# Changing a nanobody against galactosyldiacylglycerol synthase

The target is a bacterial galactosyldiacylglycerol synthase: MEVRISDKATGASIGSVSREEFQFLVNQLEEESSTDADYFIDTATIDMLEDNGGSAMLVAILRAAVGESEGIDISWQQT

The starting nanobody, numbered sequentially along its chain, is: QVQLVESGGGLVQAGDSLRLSCAASGRTVSSFAMAWFRQAPGKEREFVAAISRRGGFTYYADSVRGRFTISKDNAKNTVNLRMNSLKSEDTAIYYCAADEDNLLDPDKLEEVADYWGQGTQVTVSS

The predicted pose of the binder on its target:
Amino acid sequence: MEVRISDKATGASIGSVSREEFQFLVNQLEEESSTDADYFIDTATIDMLEDNGGSAMLVAILRAAVGESEGIDISWQQT
Amino acid sequence: QVQLVESGGGLVQAGDSLRLSCAASGRTVSSFAMAWFRQAPGKEREFVAAISRRGGFTYYADSVRGRFTISKDNAKNTVNLRMNSLKSEDTAIYYCAADEDNLLDPDKLEEVADYWGQGTQVTVSS
Repeated sequence: MEVRISDKATGASIGSVSREEFQFLVNQLEEESSTDADYFIDTATIDMLEDNGGSAMLVAILRAAVGESEGIDISWQQT
Repeated sequence: QVQLVESGGGLVQAGDSLRLSCAASGRTVSSFAMAWFRQAPGKEREFVAAISRRGGFTYYADSVRGRFTISKDNAKNTVNLRMNSLKSEDTAIYYCAADEDNLLDPDKLEEVADYWGQGTQVTVSS
């Protein structure tokens, strides 16, 4: 496990992802635009990640973290 | 034609800080994932740090995490490496690399990076 994902507001760990899963997030979340990448994760974002080939584990940890909320901001830390 | 030129290397004492710059020409640094690699005499080239195309994501080798910071300066069209708490083990030629596919994975990036600079020497005396 190379990268830990956390809820930015609470600091709570959501789970760890592999380098490959982290690269997938970079590719999906960092947009070609004049604005900074959006790190807000909601149900629509998770559905998009799943549709675009996100691993079952990645999708599951994000769905559990979002739960019934409107969405969460995530942060990451190398381990 | 994209060219990368590193600068800022030199001789410093253990515990010192140093800042490397990699100037890009031909295209903007926001077009690439950018990375630093280093090679000490008699050793294989190793990954140091990478920063995503837009700068929102970074990745560091374990040996430098917490001491080194990679960043971009779009106004100067550079990628920079701030190196704090330098150790003799950090002595190496430091190379800048650029990848068009926004790749941050150290192992893949070294094999597939599209452009490389010529390097700048950093020497840390004890």

Every structure and binding outcome here is computed, not measured.

## 1. R53W/G56T

Does binding go down after R53W/G56T? Yes, it is predicted to fall below the starting design, our baseline. Both original residues, in the binder's CDR2 loop, hydrogen-bond through their backbones to target E30. The variant has no reliable pose, so the fate of those bonds is unknown.

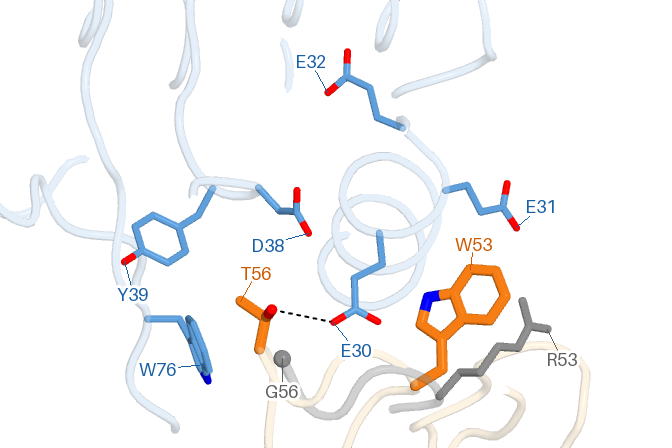
R53W/G56T near target E30, E32 and Y39, with old side chains gray, new ones orange and target residues blue. Here and below, any dashes link polar atoms that lie close in one sampled model; the description keeps to bonds found in a majority of the models.

## 2. S52R/G55K/Y59N/L103N

Does S52R/G55K/Y59N/L103N hurt binding? Yes, badly, in the prediction. Binder S52 and G55 hydrogen-bond to target E30, Y59 lies against R19, F22 and Q78, and L103 in CDR3 meets Q23. No dependable complex emerges. Long side chains may crowd E30 despite their complementary charge.

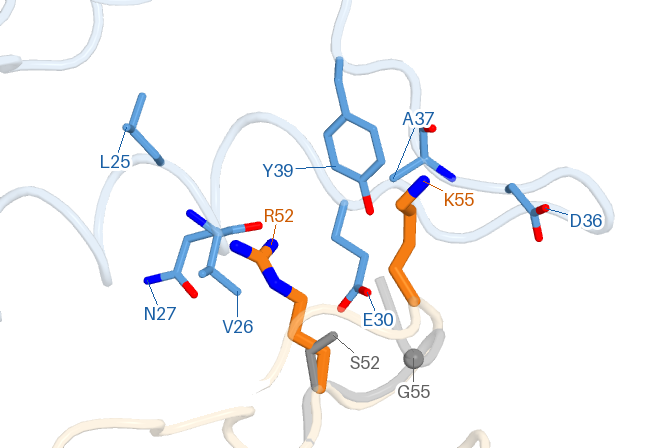
S52R/G55K overlaid on the baseline pose, near target V26, E30 and Y39.

## 3. T58V/L104K

How does T58V/L104K stack up against the baseline? Far behind in predicted binding, with its placement uncertain. Binder T58 only grazes the target, whereas L104 rests on target V26. Putting a charge against that nonpolar surface is a plausible cause.

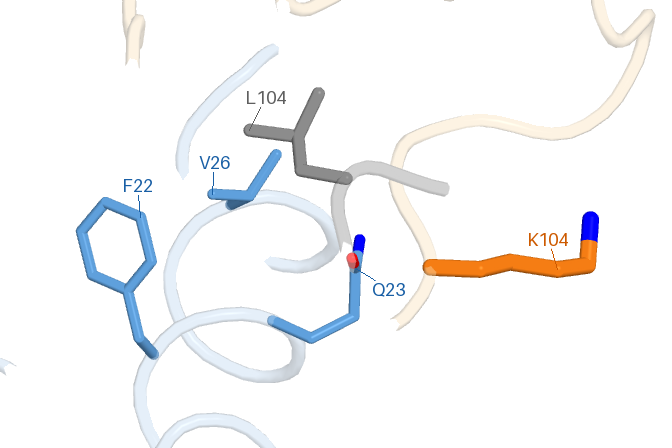
L104K overlaid on the baseline pose, beside target F22, Q23 and V26.

## 4. R53W

True or false: R53W strengthens binding? False; modelled binding weakens and the pose is unresolved. Binder R53 bonds to target E30 through its backbone, so that contact does not explain the loss. Perhaps arginine's charge suits the target's acidic E30–E32 stretch.

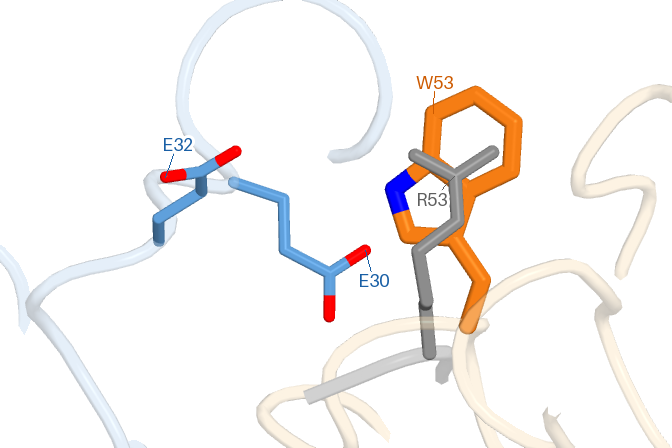
R53W beside target E30 and E32.

## 5. R53W/F57Y

How does R53W/F57Y bind compared with the baseline? Much more weakly, by prediction, and without a settled pose. Binder F57 nestles among target F22, V26, E30, Y39 and W76. Since R53W alone costs less, tyrosine's hydroxyl probably fits poorly in this largely hydrophobic pocket.

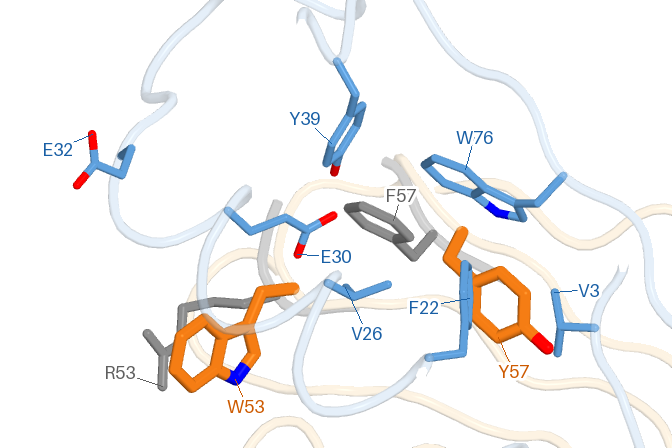
R53W/F57Y with target F22, V26, E30, Y39 and W76.

## 6. R54Q/F57M/L104Q/D107E

Would R54Q/F57M/L104Q/D107E be expected to raise or lower binding? Lower it sharply, most likely. The binder gives up R54 beside target E30 and S33, its F57 ring and the nonpolar L104, and lengthens D107, which forms a salt bridge with target R19. Nothing separates these effects, and the new contacts are uncertain.

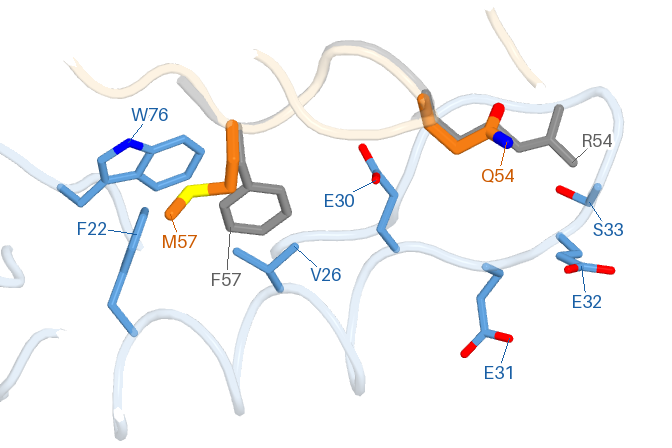
R54Q/F57M overlaid on the baseline pose, near target F22, E30, S33 and W76.

## 7. R53P/R54S/G56D/L103F

Does binding drop after R53P/R54S/G56D/L103F? Yes, the predicted drop is large, leaving no trustworthy pose. Binder positions 53, 54 and 56 all make backbone bonds to target E30. Proline cannot donate such a bond and aspartate may repel the glutamate, so either could contribute.

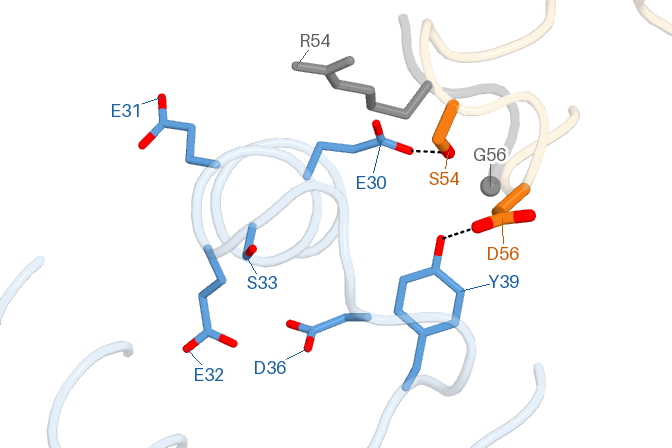
R54S/G56D near target E30, S33, D36 and Y39.

## 8. R54Y

Does R54Y hurt binding? No, it is predicted to help. Binder Y54 keeps the backbone bond to target E30 and trades arginine's bond to S33 for packing along E30, E31 and E32. That broader contact apparently outweighs losses elsewhere: the backbone bonds from binder R53 to E30 and D105 to Q23, and Y59's packing against R19. R54Y joins the baseline.

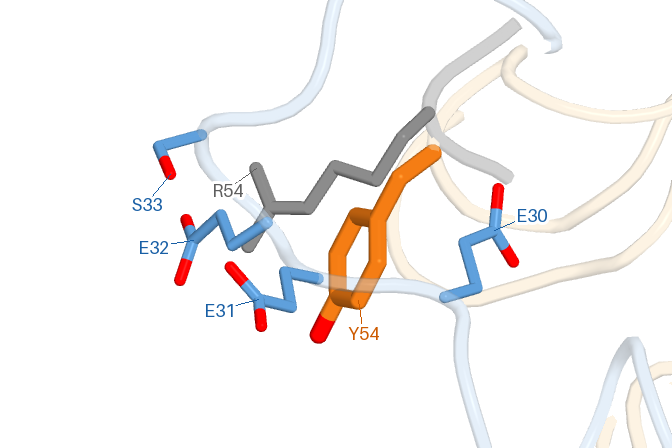
R54Y alongside target E30, E31, E32 and S33.

## 9. L103Q/L104I

Where does L103Q/L104I stand against the baseline? Ahead, in computed binding. Binder Q103 still leans on target Q23, while I104 keeps its backbone bond to Q23 and shifts its packing from V26 to F22. Binder Y59 and D105 regain their lost contacts, suggesting a better-seated interface. Both changes carry forward, sharing the credit.

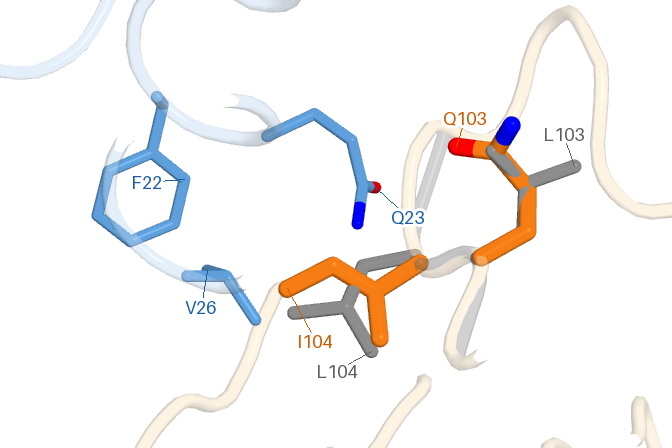
L103Q/L104I beside target F22, Q23 and V26.

## 10. R53F/Y59K

True or false: R53F/Y59K strengthens binding? False; predicted binding is far weaker, with no clear placement. Binder R53 now only brushes target E30, but Y59 lies against R19, F22 and Q78. Lysine removes that ring and may be repelled by R19.

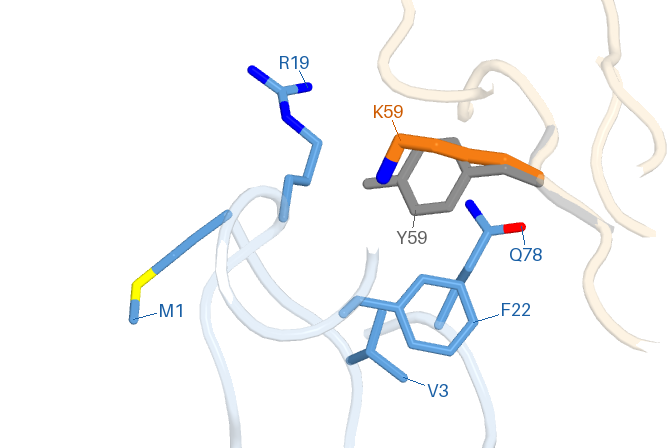
Y59K overlaid on the baseline pose, near target R19, F22 and Q78.

## 11. Y54R

How does Y54R bind relative to the baseline? More weakly, in the model. Binder R54 again hydrogen-bonds to target S33, and R53 to E30, but packing against E31 and E32 disappears, as does binder G55's bond to E30. A flat ring seems to suit this acidic loop better than an opposite charge.

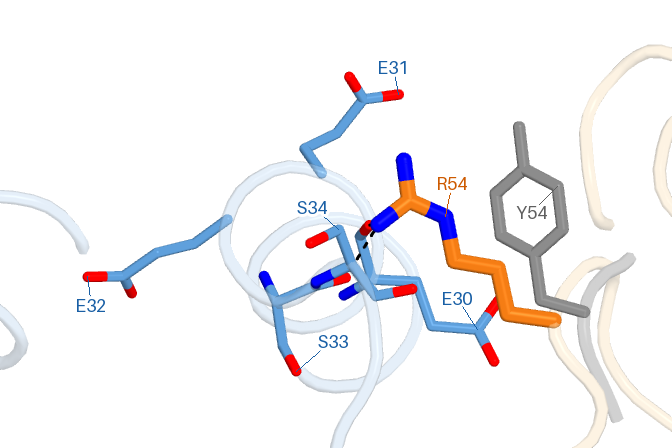
Y54R along target E30 through S34.

## 12. S52D/F57M/Y59Q/D105Y

Should S52D/F57M/Y59Q/D105Y raise or lower binding? It is expected to lower it greatly. The binder loses its rings at 57 and 59 and D105's salt bridge to target R19, while an acid replaces the serine bonded to target E30. With the pose undetermined, any of these could matter.

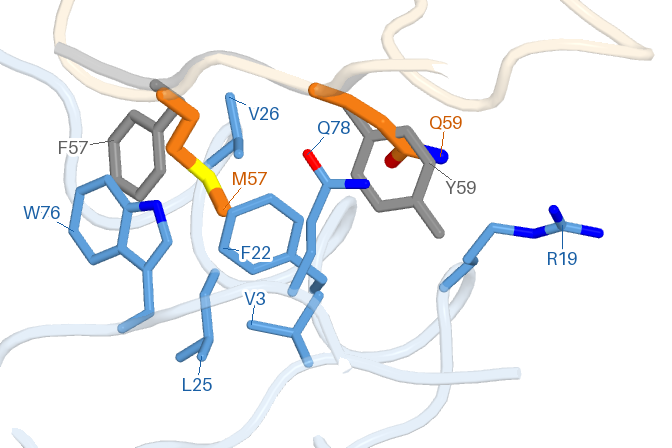
F57M/Y59Q overlaid on the baseline pose, near target F22, V26, W76 and Q78.

## 13. Y59E

Does binding fall after Y59E? Yes, steeply, by prediction. Binder E59 only skims target F22 and Q78 and no longer rests on R19. Binder Y60 and R65 also lose their hold on Q78, and I104 on F22, although N102 gains a bond to target N27. The tyrosine appears to support this whole side of the interface.

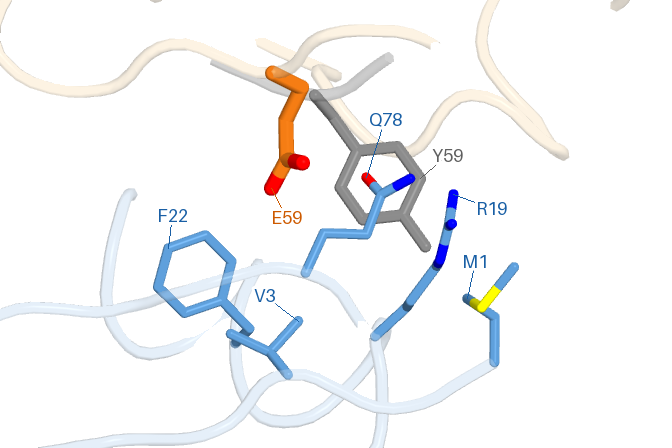
Y59E with target R19, F22 and Q78.

## 14. Y59N/I104V

Does Y59N/I104V hurt binding? Yes, computed binding suffers heavily and the pose is unreliable. Binder Y59 and I104 both touch target F22, so shrinking them together may leave that hydrophobic ring poorly covered.

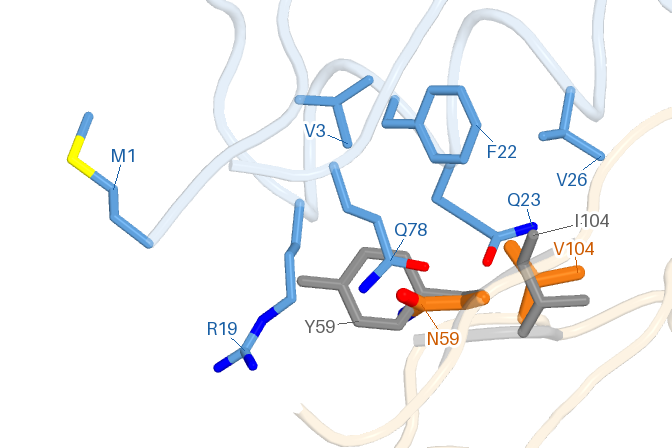
Y59N/I104V overlaid on the baseline pose, near target R19, F22, Q23 and Q78.

## 15. F57G/N102F/Q103Y/D107E

How does F57G/N102F/Q103Y/D107E measure up? Far behind the baseline in predicted binding, with no convincing complex. Glycine would vacate binder F57's pocket, and phenylalanine cannot reproduce binder N102's side-chain bond to target E30. Both are plausible causes, neither isolated.

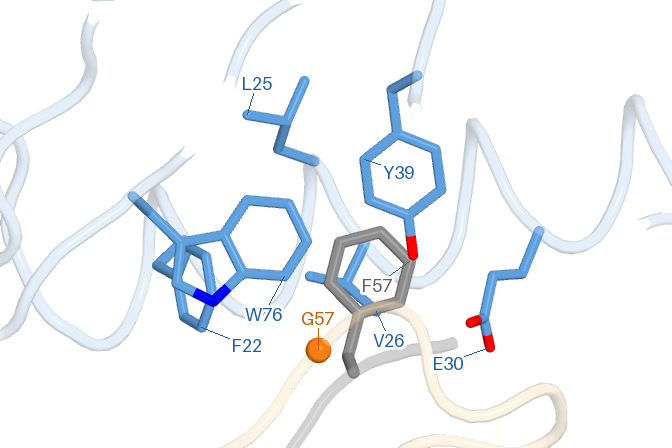
F57G among target F22, V26, Y39 and W76.

## 16. R53V/D101N/N102G/I104V

True or false: R53V/D101N/N102G/I104V strengthens binding? False; it is modelled as much weaker, in an uncertain position. Binder R53 and D101 hardly reach the target. Likelier causes are losing N102's bond to target E30 and trimming I104 beside target F22.

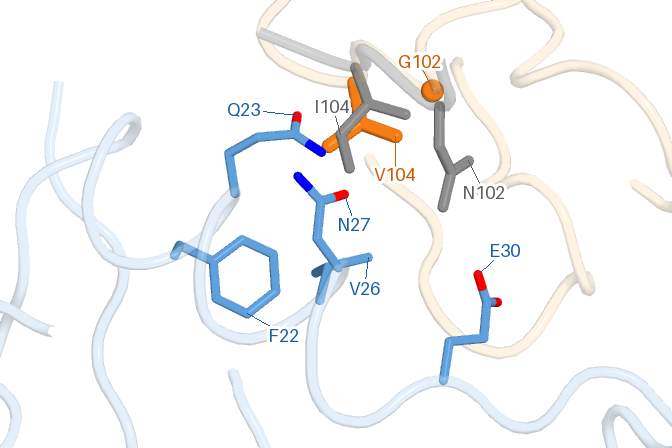
N102G/I104V near target F22, Q23 and E30.

## 17. G56H/T58Y/D99S/D105Q

How does G56H/T58Y/D99S/D105Q bind compared with the baseline? More tightly, the prediction says. Binder H56 retains glycine's backbone bond to target E30, adds hydrogen bonds to Y39 and the S34 backbone, and lies against E30, S34, T35 and Y39. Binder Y58 settles on target W76, which threonine only grazed. Binder Q105 exchanges a salt bridge with target R19 for packing against R19 and Q23, keeping its backbone bond to Q23. Position 99 makes no lasting contact either way.

The added rings may supply the gain, though no change is tested alone. All four carry forward.

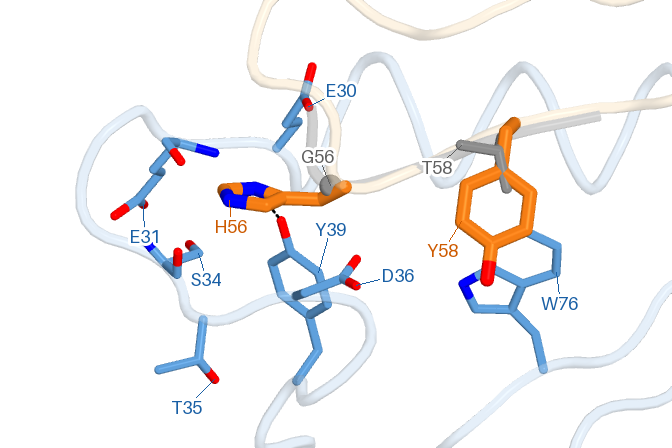
G56H/T58Y with target E30, S34, T35, Y39 and W76.

## 18. F57H/P106T

Would F57H/P106T be expected to raise or lower binding? Lower it a great deal, most likely, and no firm pose is found. Binder P106 scarcely meets target R19, so suspicion falls on the smaller, more polar histidine in F57's hydrophobic pocket, though losing proline could also loosen CDR3.

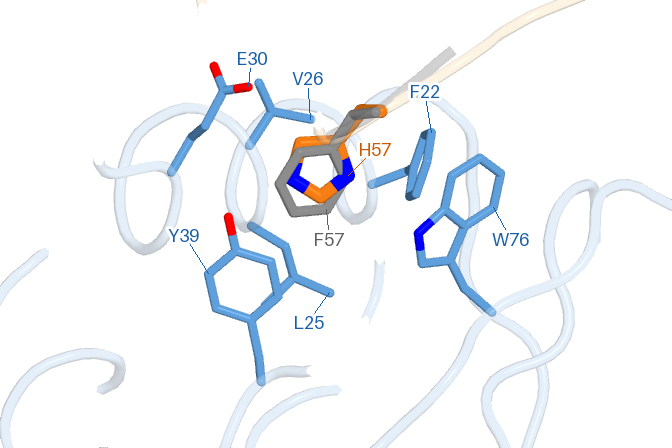
F57H overlaid on the baseline pose, among target F22, V26, Y39 and W76.

## 19. Y54M/N102I

Does binding go down after Y54M/N102I? Yes, the predicted loss is large and the new contacts cannot be assigned. Methionine replaces the binder's ring along target E30–E32, and isoleucine lacks the amide that bonds to E30. Together they may weaken both loops' grip on that glutamate.

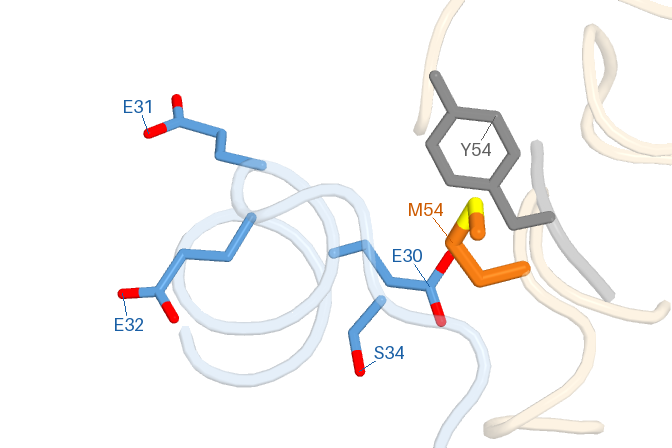
Y54M beside target E30, E31, E32 and S34.

## What this target wants

The best design is variant 17, carrying R54Y/G56H/T58Y/D99S/L103Q/L104I/D105Q and predicted to bind far better than the start: QVQLVESGGGLVQAGDSLRLSCAASGRTVSSFAMAWFRQAPGKEREFVAAISRYGHFYYYADSVRGRFTISKDNAKNTVNLRMNSLKSEDTAIYYCAASEDNQIQPDKLEEVADYWGQGTQVTVSS

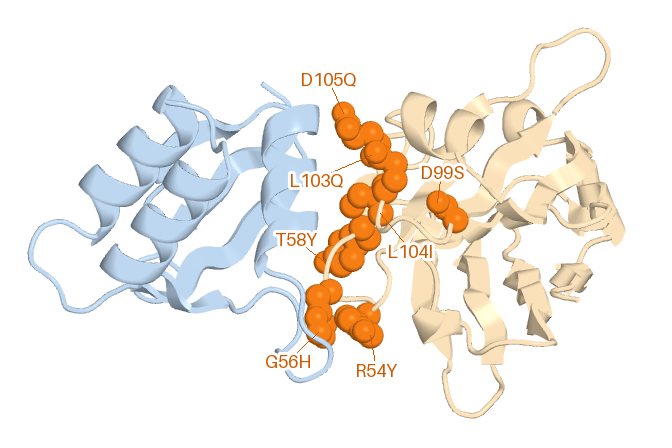
The final complex, with the target pale blue, the binder pale orange and side chains that differ from the start as orange spheres.

The predictions favor surrounding target E30 with hydrogen bonds, from the small polar side chains of binder S52 and N102 and the backbone of positions 54–56. The CDR3 backbone holds target Q23 similarly, while framework Y60 and R65 engage target Q78.

Around these anchors, they favor rings on the binder: phenylalanine at 57 in the hydrophobic pocket, tyrosine at 59 against target Q78, and tyrosine over arginine at 54. Binder H56 and Y58 extend the contact surface, and nonpolar I104 covers target F22 and V26, flanked by Q103 and Q105, although these are supported only in combination.

The predictions disfavor an acid at binder position 59, tryptophan at 53 and added polarity at 57. Less certainly, because the changes come in groups, they discourage replacing S52 or N102 and making position 104 polar or smaller.